The ribosome maturation factor RimP from Mycoplasmatota poses a mixed chemical problem. The site is an exposed strand edge, whose backbone offers hydrogen bonds, flanked by a helix and loops where hydrophobic side chains lie among acidic ones. A binder has to cover the greasy patches without leaving polar groups buried and unpaired.

Target sequence: MFNEELLKQQFPSILSAKITNDEVFGKTLSVTVDTRDLSEVEKISKQLSLYLESQQWFGDDFALEVLSKGTDLTVTFDNIDQYIDKYLDIKLLKSFDGLNELIAKLISIEDDFINLEWNQKGRIRKIKIDKSNISEISEYIKF

Starting minibinder, 64 residues: SREALRRLRERAEAAFRRYLERRGIRAPPRLVAVREISPGRYSFGFVGPLPAVEVILNLSEEAQ

Predicted complex (target, then binder):
């Protein structure tokens, strides 16, 4: 029988594990591991797959999905200076131009507000957003 | 067979797209590794802006 706690004891790197019914894959064991490195994900996946071959509850119709943990993209006002010239995903308490969320380049940081370069559907705008109106900041990474 | 592997690749890409969607990430998945870890079991490695993902899918040799 599947037991998340037992699985985490066998593989301490596992942050979470659950069984899902994926629309595409059917029964799936979905595991998140405490690493951001694909080579480590592959290593853990191989070890986990071998272990699961001995588990009666894990049949041949199961898929195994192993996910790295996300990068901590959280930006705080304590570290925001490291993100000058980078793109941020900024969530707002009060809307700006009807939006509760902006993706914009950080230009500079002032005591009470930040200066951003925002591409509003092709129109480049320099805008100020009060720090008091910001609920959350994350780094926005383009692939 | 090549057709079976292509179907499995498509399934793995769909799973990784769902993973990214649930996290609010709109970038396309980038497949960087495909390997057979044992007979009938394939690993598909993806790289995205945040998580690295490996999806292992079984090819059933004796489906009903």
């Amino acid at each position: 029988m599947f037991n998340e706690e037992l699985l985490k004891q066998q593989f301490p790197s596992i942050l979470s594990a659950k069984i899902t019914n994926d629309e595409v894959f059917g029964k799936t064991l979905s595991v998140t591991v405490d690493t951001r490195d694909l080579s480590e994900v592959e290593k853990i996946s191989k070890q986990l797959s071998l272990y699961l071959e001995s588990q009666q509850w894990f049949g041949d119709d199961f898929a195994l999905e192993v996910l790295s943990k996300g990068t901590d993209l959280t930006v705080t006002f304590d570290n925001i200076d490291q993100y000058i010239d980078k793109y941020l995903d900024i969530k707002l308490l009060k809307s700006f131009d009807g939006l509760n969320e902006l993706i914009a380049k950080l230009i500079s940081i002032e005591d009470d507000f930040i200066n951003l370069e925002w591409n509003q559907k092709g129109r480049i705008r320099k805008i100020k957003i009060d720090k008091s109106n910001i609920s959350e900041i994350s780094e926005y990474i383009k692939f | 067979s090549r057709e079976a592997l292509r179907r499995l690749r498509e399934r793995a890409e769909a799973a990784f797209r769902r993973y990214l969607e649930r996290r609010g990430i709109r970038a396309p998945p980038r497949l960087v590794a495909v390997r057979e870890i044992s007979p009938g079991r394939y690993s598909f490695g993806f790289v995205g802006p945040l998580p690295a993902v490996e999806v292992i899918l079984n090819l059933s040799e004796e489906a009903q």

Every structure and binding effect here is computed, not measured. Target residues are marked as such, and all others belong to the binder.

At the start, binder strand 3 pairs with the target edge: Ala52, Glu54 and Ile56 make backbone hydrogen bonds with target Ser68, Val66 and Leu64. Ala15 and Arg18 of helix 1 rest on target Phe25 and Val24. Each mutant is made from the template, the best design so far.

## Mutant 1

Serine 38 to asparagine with leucine 57 to valine is predicted to be inconsequential. Position 38, in strand 1, has no stable target contact either way. In strand 3, the shorter Val57 gives up target Ala63 but keeps target Phe25, suggesting that the alanine contact is dispensable. The template stays.

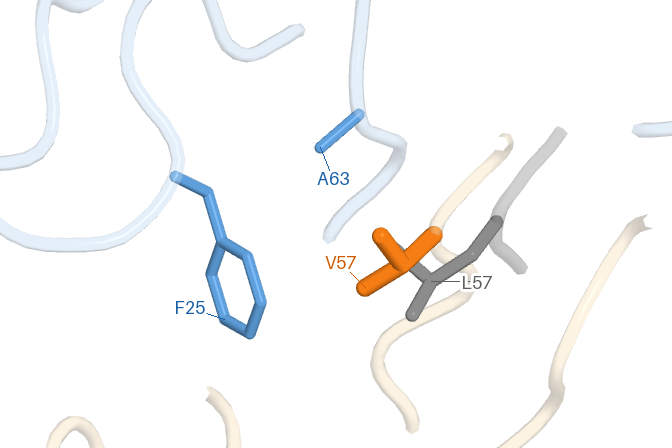
Leucine 57 to valine, with the old side chain gray, the new one orange, and target Phe25 and Ala63 blue. Here and below, any dashes link polar atoms that lie close in one sampled model; only those that persist from model to model count as bonds in the text.

## Mutant 2

The binder bearing glycine 48 to leucine and asparagine 58 to glutamine is expected to stick about as well as the template, which is retained. Both positions only graze the target before and after, so the added bulk apparently buries little.

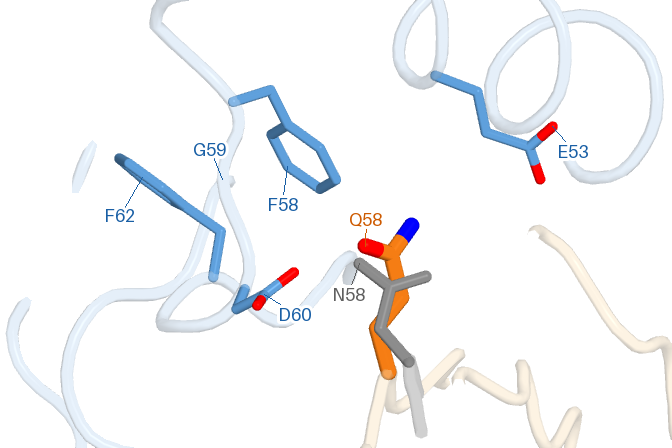
Asparagine 58 to glutamine, with target Glu53, Asp60 and Phe62.

## Mutant 3

Alanine 27 to arginine with leucine 57 to methionine is predicted to weaken binding. Loop residue Ala27 has no lasting target contact, while Leu57 covers target Phe25 and Ala63. The mutant cannot be placed reliably, leaving the cause open.

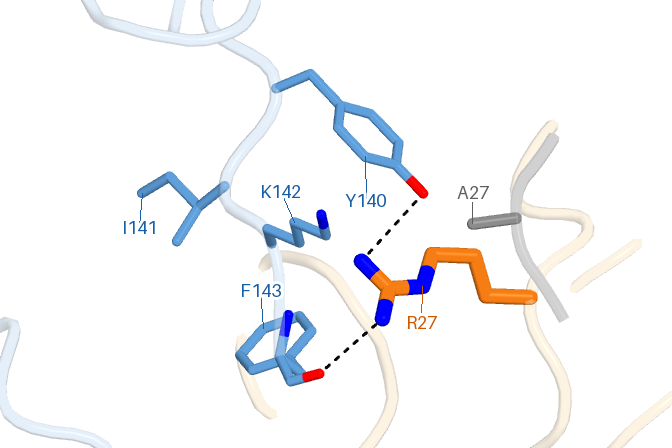
Alanine 27 to arginine, with target Tyr140 through Phe143.

## Mutant 4

For alanine 52 to aspartate with asparagine 58 to glycine, the computed verdict is detrimental. Ala52 lies against target Leu38 within the strand pairing, whereas Asn58 is peripheral. No dependable complex emerges, but a carboxylate beside leucine could be costly, and glycine could loosen the strand.

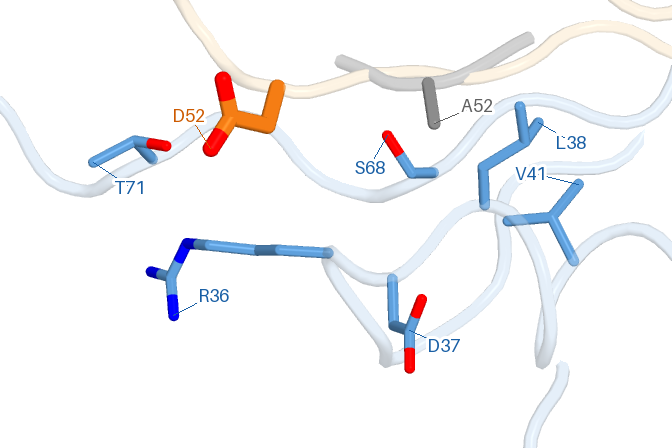
Alanine 52 to aspartate, overlaid on the template's pose, with target Leu38, Val41 and Ser68.

## Mutant 5

With arginine 23 to aspartate and glycine 48 to leucine, the binder is expected to stick less well than the template. Its placement is uncertain. Since Leu48 is tolerated in mutant 2, suspicion falls on the charge reversal in helix 1, although Arg23 has no steady target partner here.

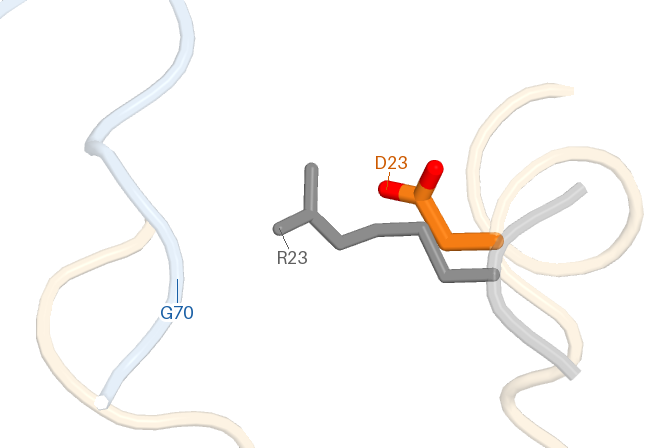
Arginine 23 to aspartate, overlaid on the template's pose, with target Gly70.

## Mutant 6

In our calculations, glycine 48 to alanine with proline 51 to leucine weakens binding. Gly48 and Pro51 merely brush target Phe143 and Ser68, and the mutant's contacts are unresolved. The original residues may help shape the loop leading into strand 3.

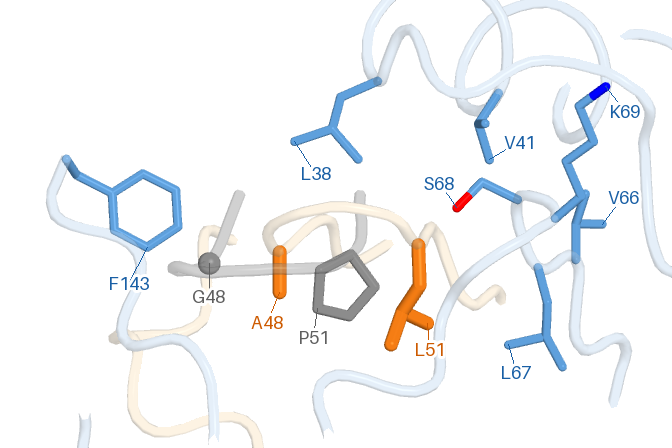
Proline 51 to leucine and glycine 48 to alanine, with target Leu38, Ser68 and Phe143.

## Mutant 7

Glutamate 54 to tyrosine with leucine 57 to phenylalanine is predicted to be beneficial. Tyr54 keeps the backbone bond to target Val66 and the packing against target Glu42 and Ser45, but loses the hydrogen bond to that serine. Replacing a carboxylate beside target Glu42 plausibly relieves repulsion. Phe57 covers the same target residues as leucine, and Val47 gains contact with target Leu38. This mutant becomes the template.

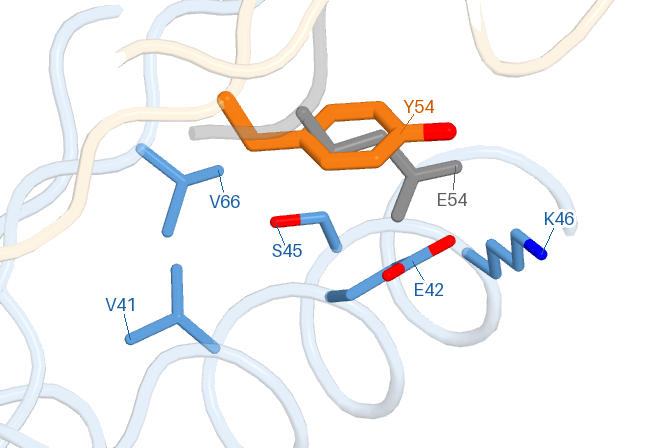
Glutamate 54 to tyrosine, with target Glu42, Ser45 and Val66.

## Mutant 8

The binder bearing arginine 30 to alanine and phenylalanine 57 to leucine is modelled to hold about as well as the template. Position 30, in strand 1, loses a glancing contact with target Leu38, and Leu57 still reaches target Phe25. This hints that Tyr54 matters more than Phe57 in the preceding gain. The template keeps Arg30 and Phe57.

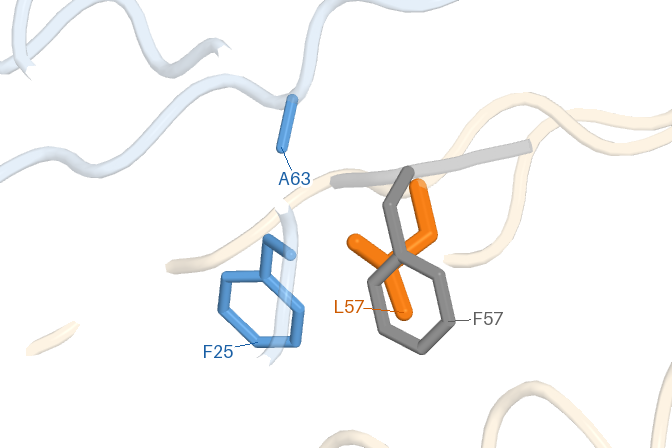
Phenylalanine 57 to leucine, with target Phe25 and Ala63.

## Mutant 9

Arginine 23 to leucine with valine 47 to phenylalanine lowers predicted binding. In the current template, Arg23 forms salt bridges with target Asp22 and Glu65, and leucine loses both. Phe47, in strand 2, keeps target Leu38 and adds target Glu42. The lost bridges are a plausible cause, even though Arg22 picks up target Asp22.

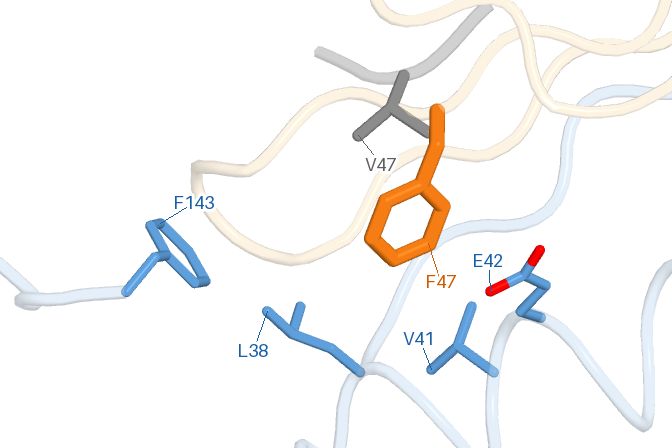
Valine 47 to phenylalanine, with target Leu38 and Glu42.

## Mutant 10

For tyrosine 19 to arginine with phenylalanine 57 to isoleucine, the computed verdict is severely detrimental. Tyr19, in helix 1, lies against target Phe25 and hydrogen-bonds to target Glu65. No reliable bound structure is found, perhaps because two aromatic neighbours of target Phe25 disappear together.

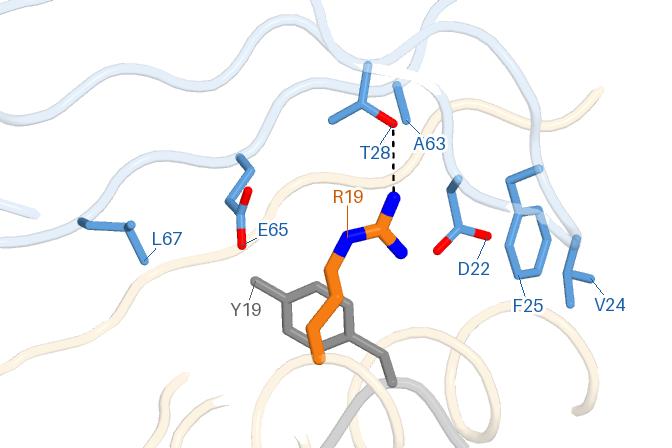
Tyrosine 19 to arginine, with target Asp22, Phe25 and Glu65.

## Mutant 11

With glycine 48 to leucine and alanine 52 to methionine, the binder is expected to stick far worse than the template. Ala52 fits against target Leu38 and Val41 while its backbone bonds to target Ser68. The new arrangement is uncertain, but given the earlier tolerance of Leu48, crowding by methionine seems the likelier problem.

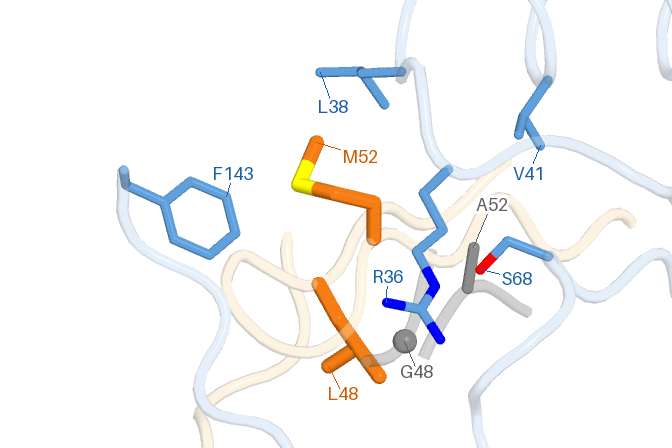
Alanine 52 to methionine and glycine 48 to leucine, with target Leu38, Val41 and Ser68.

## Mutant 12

Our calculations predict weaker binding for arginine 18 to serine with proline 28 to alanine. The short serine scarcely reaches target Val24, which arginine covers, and Ala28 only skims target Phe143. Lost packing or a floppier binder loop could each contribute.

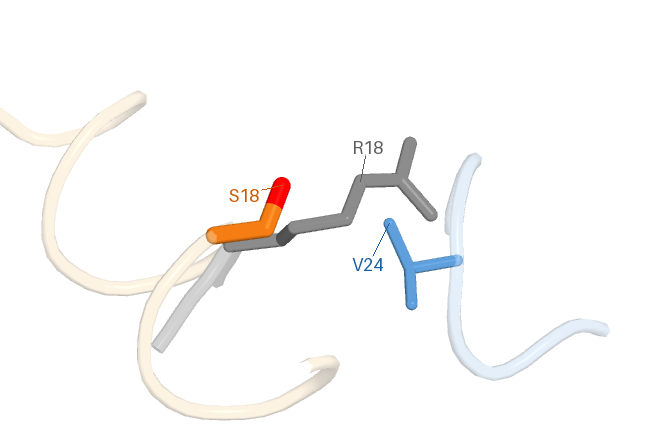
Arginine 18 to serine beside target Val24, with the old binder overlaid on the new pose.

## Mutant 13

Alanine 15 to glycine with isoleucine 56 to threonine is predicted to be detrimental. Position 15 stays in faint contact with target Val24 and Phe25, though glycine may destabilize helix 1. Thr56 keeps the backbone bond to target Leu64 but not the packing. The contacts alone do not settle the cause.

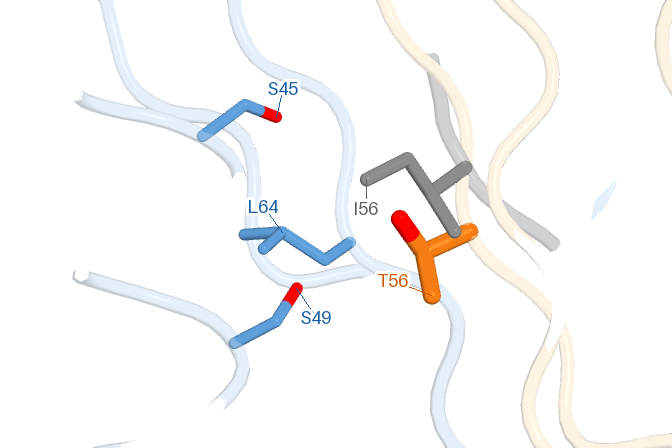
Isoleucine 56 to threonine, with target Ser45, Ser49 and Leu64.

## Mutant 14

The binder bearing arginine 22 to proline and arginine 30 to histidine is modelled to hold far more weakly than the template. It has no trustworthy placement. Proline cannot reproduce Arg22's salt bridge with target Glu23 and probably disrupts helix 1, whereas Arg30 has little contact to lose.

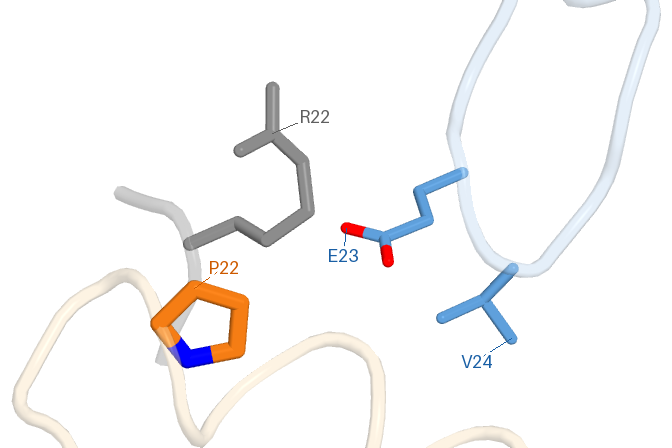
Arginine 22 to proline, with target Glu23 and Val24.

## Mutant 15

Tyrosine 19 to arginine with tyrosine 54 to phenylalanine sharply reduces predicted binding. The new contacts are unresolved. Tyr54 hydrogen-bonds to the target only through its backbone, so losing its hydroxyl looks milder than losing Tyr19's ring and bond to target Glu65. Arg19 is also shared with mutant 10, though neither mutant isolates it.

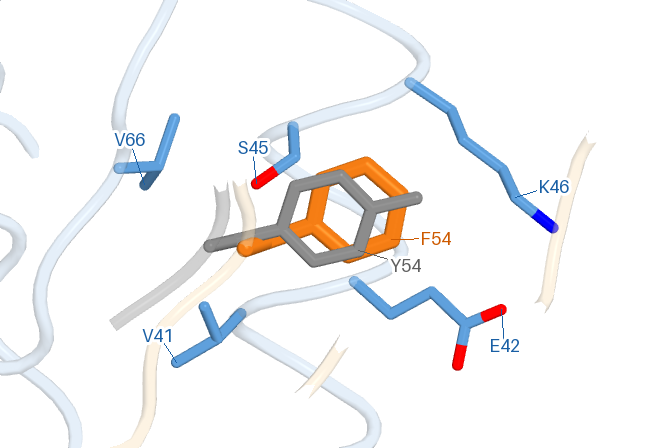
Tyrosine 54 to phenylalanine, with target Glu42, Ser45 and Val66.

## Mutant 16

For arginine 22 to lysine with arginine 35 to histidine, the modelled verdict is unfavorable. Lys22 preserves the salt bridge to target Glu23. His35, in strand 1, is shorter and mostly neutral, and loses the bridge to target Glu53, which may explain the decline. Asn58 also loses its bond to the backbone of target Asp60.

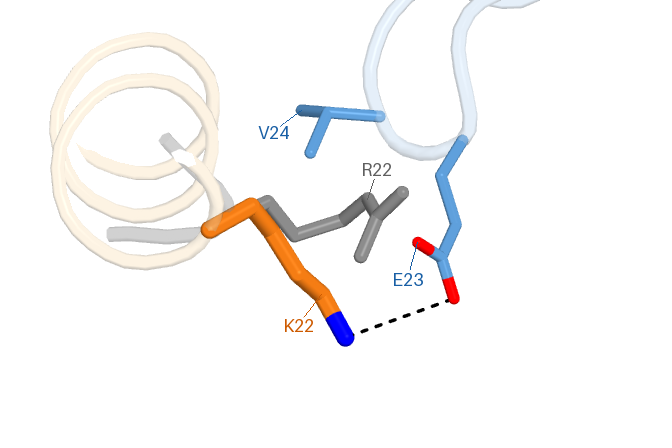
Arginine 22 to lysine, with target Glu23 and Val24.

## Mutant 17

With tyrosine 19 to histidine and proline 51 to glutamine, the binder is expected to stick far less well than the template. No convincing complex emerges. Both positions have contacts at stake: Tyr19 with target Phe25 and Glu65, and Pro51 with target Gly70, Thr71 and Ile141.

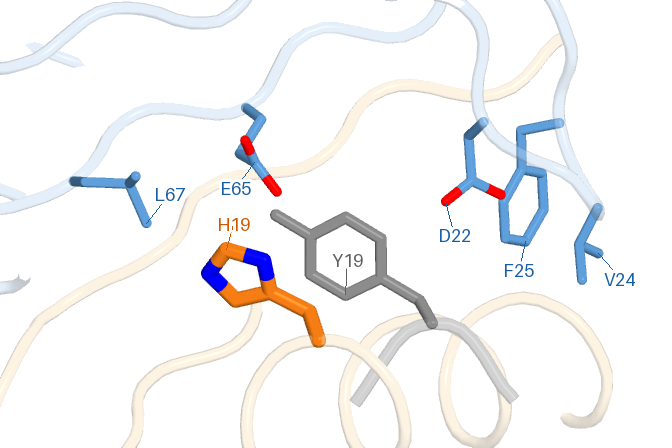
Tyrosine 19 to histidine, with target Asp22, Phe25 and Glu65.

## Mutant 18

Valine 53 to leucine with isoleucine 56 to glutamate is predicted to strengthen binding greatly. Leu53, like valine, rests on target Leu67. Glu56 keeps the backbone bond to target Leu64 and trades packing there for a hydrogen bond to target Ser49. Val32 gains a backbone bond to target Lys46 and Pro51 settles against target Arg36 and Ser68, while Tyr54 leaves target Glu42. A polar partner for target Ser49 and a longer hydrophobic side chain at 53 may both help, but their shares cannot be separated. Both mutations are kept.

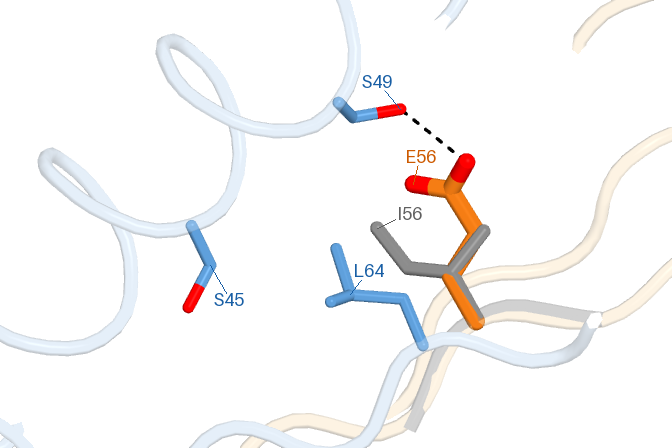
Isoleucine 56 to glutamate, with target Ser45, Ser49 and Leu64.

## What RimP asks of a binder

Mutant 18 is the best design overall and is predicted to bind far better than the start. It carries Leu53, Tyr54, Glu56 and Phe57.

Final sequence: SREALRRLRERAEAAFRRYLERRGIRAPPRLVAVREISPGRYSFGFVGPLPALYVEFNLSEEAQ

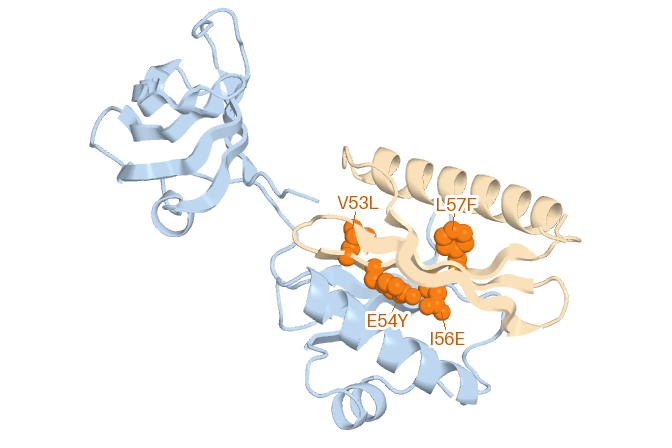
The final complex, with the target pale blue, the binder pale orange and side chains that differ from the start as orange spheres.

The predictions favor a strand that pairs with the target edge through positions 52, 54 and 56. The preferred combination has a small alanine at 52, tyrosine at 54 and glutamate within reach of target Ser49 at 56. Hydrophobic side chains alternate with these, 53 covering target Leu67, and 55 and 57 covering target Phe25, with some latitude at 57.

Around that strand, they favor Tyr19 against target Phe25 and Glu65, a long side chain at 18 over target Val24, and positive charges at 22, 23 and 35 facing the target's acids. Because mutations come in pairs, the cautions are inferences: avoid bulk or charge at 52, replacement of Tyr19 or Pro51, proline or glycine within helix 1, and loss of the flanking salt bridges.